Q: The target is a CGCGG family rSAM-modified RiPP protein from Bacillales, possibly just one domain of it, and the binder is a nanobody.

Target: MHQDWSVDLEHNEYEYDKNLIIVDGIKAVEETAPGYYVNLVTASNFGNPDEYLTPLLIERFGKTIETKFIDQCGCGGYVLRVWKLK

Starting nanobody: EVQLVESGGGLVQPGGSLRLSCAASGFSFNYLYMSWVRQAPGKGLEWVAVINFNGSDKDYVDSVKGRFTISRDNAKKSLYLQMNSLRAEDTAVYYCARVRVRAQSPPRDDIGVRGQGTLVTVSS

Where do they meet?

A: The site spans target strands, nearby loops and helices, mixing acidic residues such as D8, E10 and E13 with hydrophobic ones such as W5, V41 and V79. All three nanobody CDR loops reach it. Numbering is sequential along each chain, not by an antibody scheme. Every structure and binding outcome here is computed rather than measured.

Q: What does G26->W do in the binder's CDR1?

A: It ranks worse than the start. Glycine only grazes target H11 and C75, while tryptophan packs against C75, and binder R98 gains bonds to target E10 and H11. These added contacts don't explain the drop.

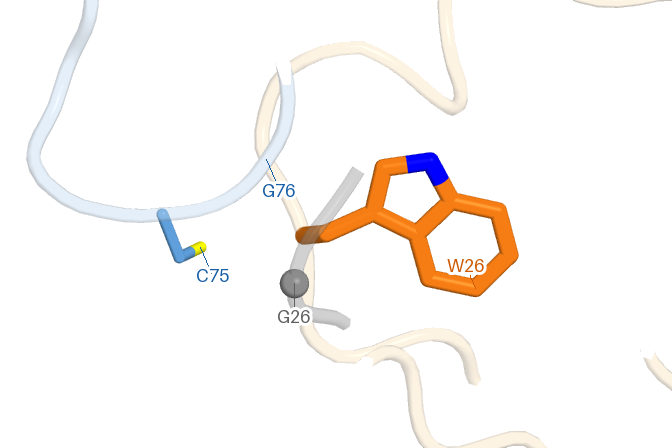
G26->W near target C75 and G76, with the old binder laid onto the new pose, the old residue gray, the new orange and the target blue. Here and below, any dashes link polar atoms that lie close in one sampled model; the text follows the consensus of the predictions, so the two can differ.

Q: And G112->D, in CDR3?

A: This variant ranks better and becomes the working design. Neither residue touches the target steadily, but binder R98 gains a hydrogen bond to target N12, so the benefit may be indirect.

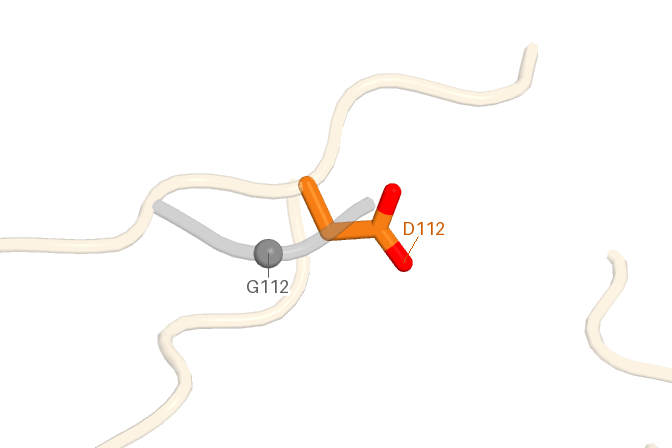
G112->D, with no target residue close enough to draw.

Q: What about S28->R + R100->S?

A: The pair is predicted to diminish binding greatly. Binder S28 hydrogen-bonds to target E10 and rests on C73, while binder R100 packs against target N12 and forms a salt bridge with E13. The variant has no reliable pose, and this comparison cannot separate the two mutations.

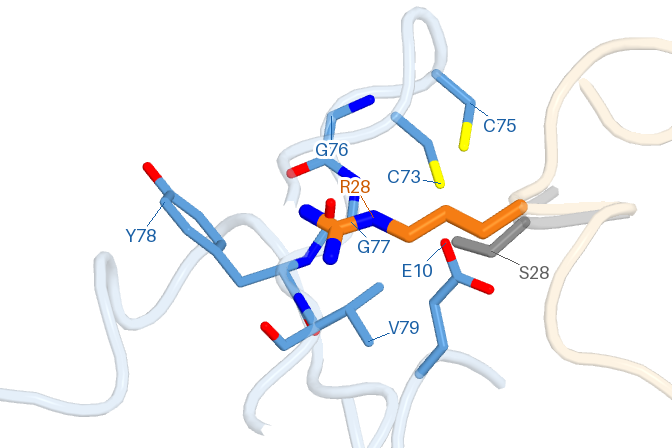
S28->R laid onto the earlier pose, near target E10, C73 and V79.

Q: How does R102->L fare in CDR3?

A: It ranks far worse. Leucine cannot replace arginine's salt bridge to target E13 and only brushes K27. The pose shifts, and the losses include binder V101's backbone hydrogen bond to target D8, suggesting that the arginine helps position the loop.

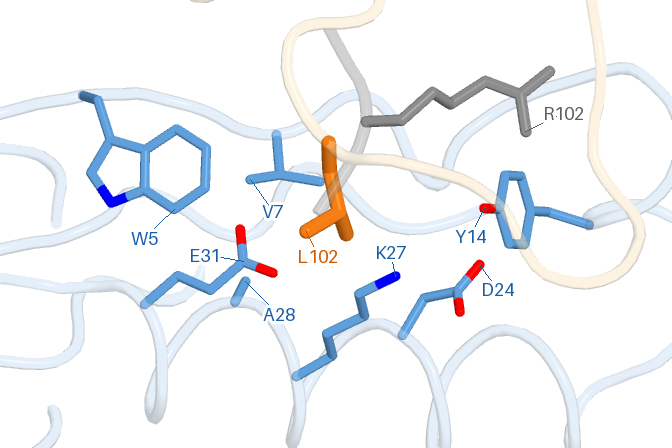
R102->L among target Y14, D24 and K27.

Q: What if CDR2 takes F53->Y?

A: That is expected to hurt. Phenylalanine packs against target W5 and Y37. Tyrosine keeps the W5 contact but hydrogen-bonds to Y37 instead, so this aromatic patch seems to prefer nonpolar packing.

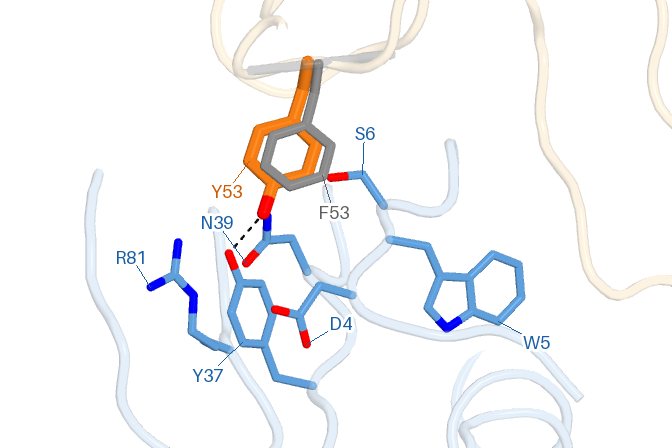
F53->Y beside target W5 and Y37.

Q: How about G26->A?

A: It ranks worse. In the working design, G26 makes a backbone hydrogen bond to target H11, whereas alanine merely skims H11 and C75. The loop may need a backbone shape that glycine adopts most easily.

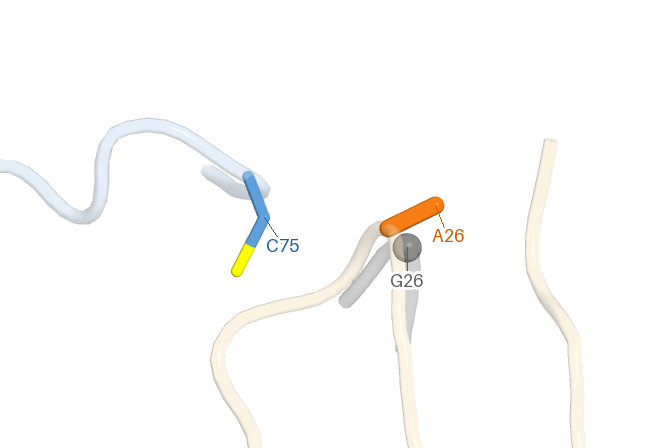
G26->A beside target C75.

Q: What happens with S28->N?

A: The complex is predicted to be strongly destabilized, and the binder cannot be placed with confidence. Asparagine can also hydrogen-bond, but it may fit poorly where the smaller serine meets target E10 and C73.

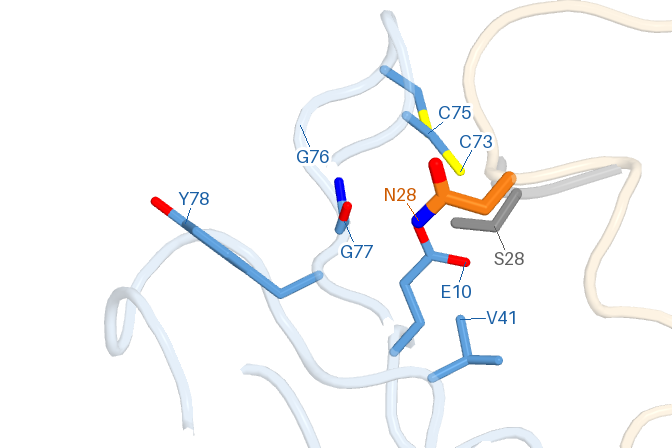
S28->N laid onto the earlier pose, near target E10 and C73.

Q: And R102->M?

A: Methionine is predicted to diminish binding. The salt bridge to target E13 gives way to faint contacts with D8, Y14 and D24, and binder R98 loses its bond to target N12. A long, flexible side chain apparently cannot stand in for the charge.

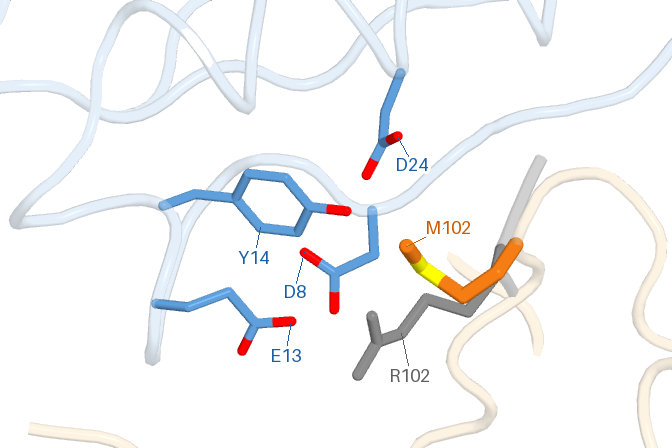
R102->M among target D8, E13, Y14 and D24.

Q: Where does Y31->I, in CDR1, rank?

A: Far worse, with no dependable pose. Tyrosine packs against target I70, D71 and V79, hydrogen-bonds to D71 and makes a backbone bond to S6. Isoleucine probably lacks the reach and polar tip to serve that patch.

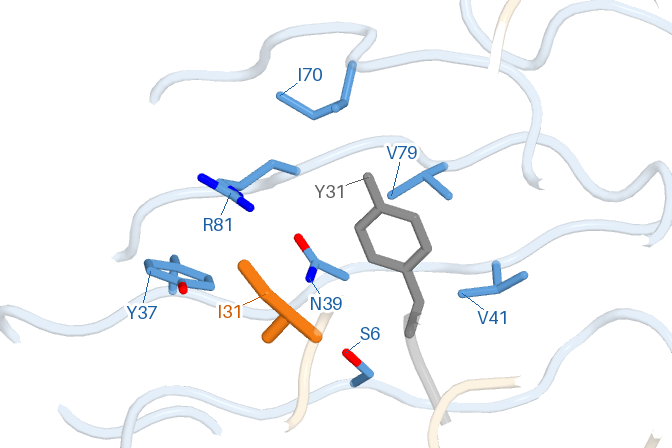
Y31->I near target S6, I70 and V79.

Q: What does G26->D do?

A: It is expected to hurt badly. The backbone bond to target H11 disappears, and aspartate scarcely reaches C75. Binder V2, S28 and L32 also lose contacts with target H11, E10 and D8, respectively. Adding negative charge near an acidic surface may compound the loss of glycine.

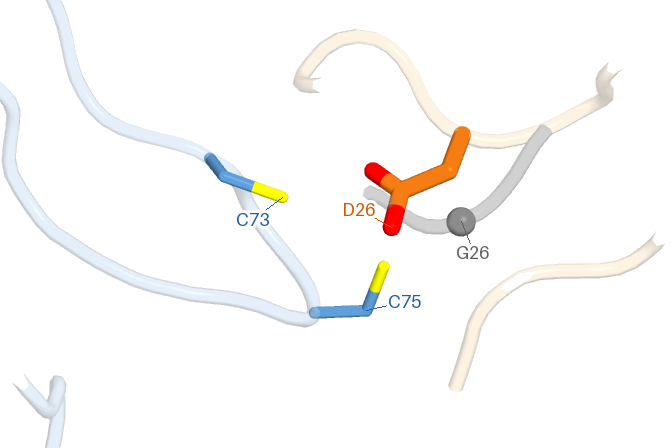
G26->D near target C73 and C75, with the old binder laid onto the new pose.

Q: And S28->Y?

A: This variant ranks worse. Tyrosine trades serine's bonds to target E10 for a hydrogen bond to D71 and packing along D71, Q72, C73 and V79. CDR3 gains contacts too, but binder Y31 loses its bond to target D71, and binder V2 and G26 lose their hold on target H11. The new contacts seem not to repay those displaced.

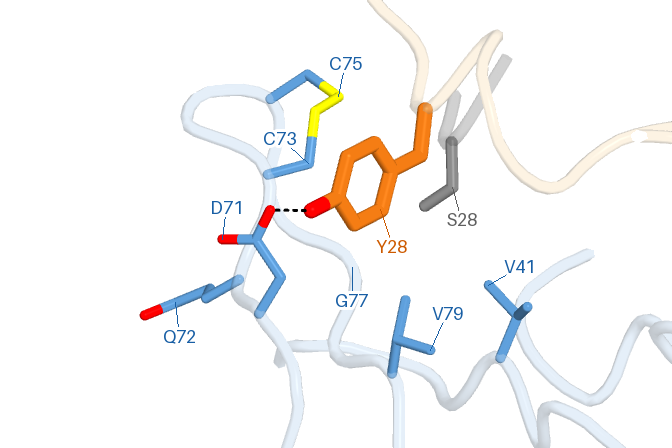
S28->Y beside target D71, Q72, C73 and V79.

Q: How does S28->R + F53->Q compare?

A: It ranks far worse and yields no trustworthy pose. It replaces both the serine bonded to target E10 and the ring lying against target W5 and Y37, so either mutation could be responsible.

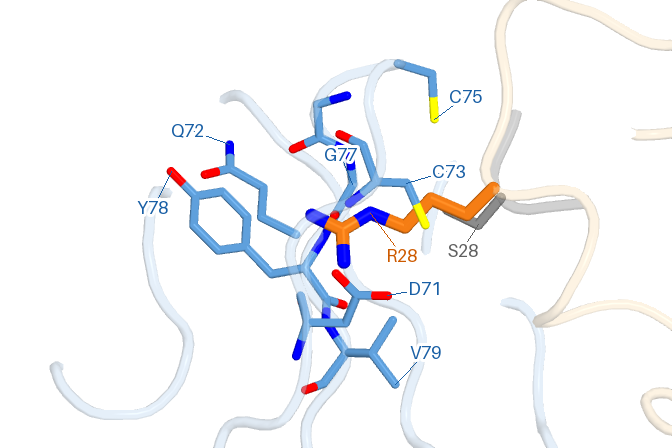
S28->R from the paired variant, laid onto the earlier pose near target D71, C73 and V79.

Q: What about S28->R alone?

A: It is predicted to destabilize the complex severely, again leaving the pose uncertain. Arginine may be too large for serine's place by target E10 and C73. This mutation could account for both paired results, so the separate effects of R100->S and F53->Q remain unknown.

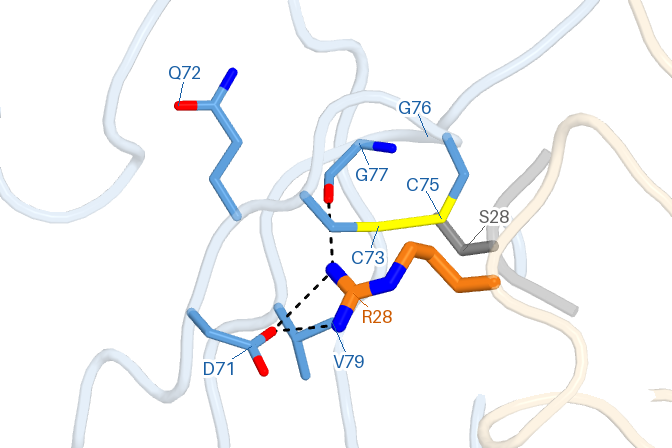
S28->R near target D71, Q72 and C73.

Q: What follows from L32->Y in CDR1?

A: Predicted binding diminishes sharply. Leucine sits against target D8 and V41, where a bulkier ring may not fit, though there is no reliable pose to confirm that.

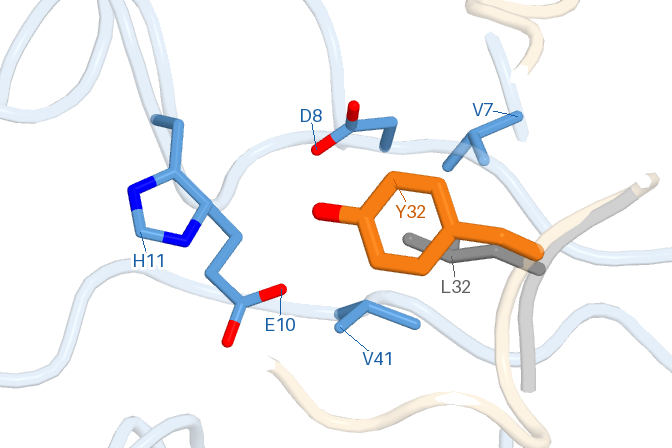
L32->Y laid onto the earlier pose, near target D8 and V41.

Q: And Q104->G in CDR3?

A: It is predicted to boost binding and joins G112->D in the working design. Both residues make a backbone hydrogen bond to target E31, so the contacts don't explain the gain. Glycine may let the loop settle with less strain.

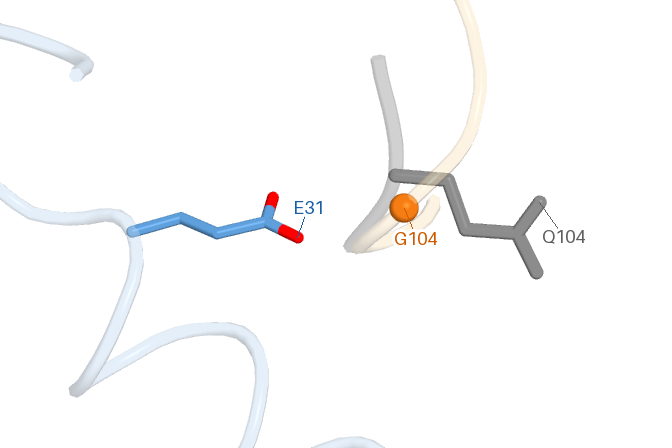
Q104->G beside target E31.

Q: What about G104->Y from there?

A: That ranks worse, so glycine stays. Tyrosine packs against target K27 but gives up the backbone bond to E31, which appears to be the more valuable contact.

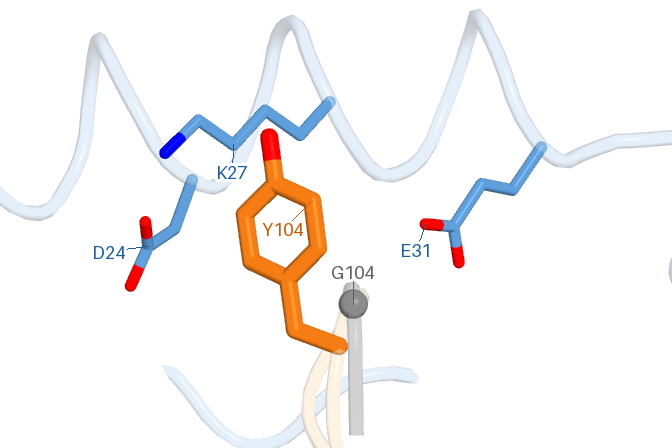
G104->Y near target D24, K27 and E31.

Q: How does Y33->R + A103->P fare?

A: Together they are expected to help, and both enter the working design. In CDR1, tyrosine's packing against target S6 is lost, and arginine finds no steady partner. In CDR3, proline keeps alanine's contacts with target K27 and A28 and adds V7 and D24, while binder R108 gains a salt bridge to target D24. Proline may fill the space and stiffen the loop, but neither mutation is tested alone.

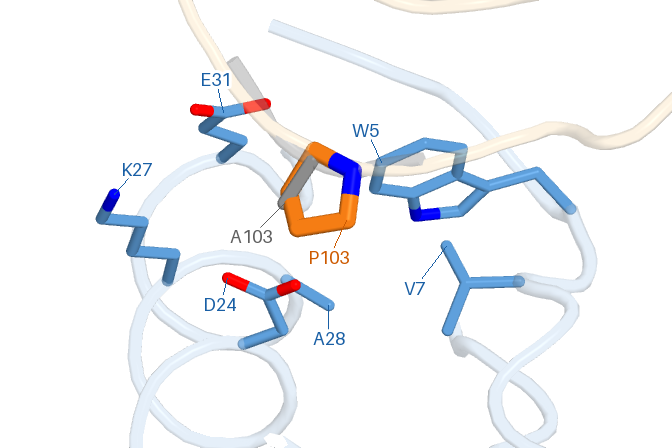
A103->P among target V7, D24, K27 and A28.

Q: Which design ranks best overall?

A: The one carrying Y33->R + A103->P + Q104->G + G112->D. It ranks far better than the start, and its interface is predicted with confidence.

Its sequence: EVQLVESGGGLVQPGGSLRLSCAASGFSFNYLRMSWVRQAPGKGLEWVAVINFNGSDKDYVDSVKGRFTISRDNAKKSLYLQMNSLRAEDTAVYYCARVRVRPGSPPRDDIDVRGQGTLVTVSS

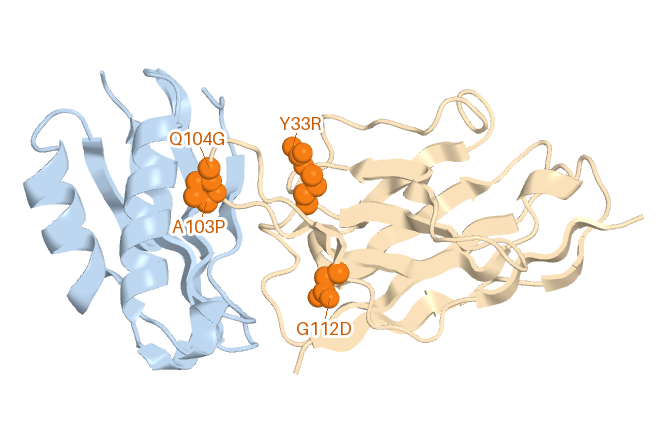
The final complex, with the target pale blue, the binder pale orange and side chains that differ from the start as orange spheres.

Q: What does this target want from a binder?

A: In CDR1, the predictions favor glycine at 26 beside target H11, a small hydrogen-bonding serine at 28 for target E10, tyrosine at 31 across target I70, D71 and V79, and leucine at 32 against target D8 and V41. In CDR2, they favor a nonpolar ring at 53 on target W5 and Y37.

In CDR3, the favored design pairs arginines with acids: binder R98 with target D8, binder R100 and R102 with target E13, and binder R108 with target D24. Binder V101 and G104 supply backbone hydrogen bonds. Proline at 103 is favored in combination with arginine at 33, and aspartate at 112 is favored without any steady target contact.

The predictions argue against adding a side chain at binder position 26, enlarging 28 or 32, removing the ring at 31, adding a hydroxyl at 53, making 102 hydrophobic or placing tyrosine at 104. They tend to favor preserving existing hydrogen bonds and salt bridges over trading them for extra packing.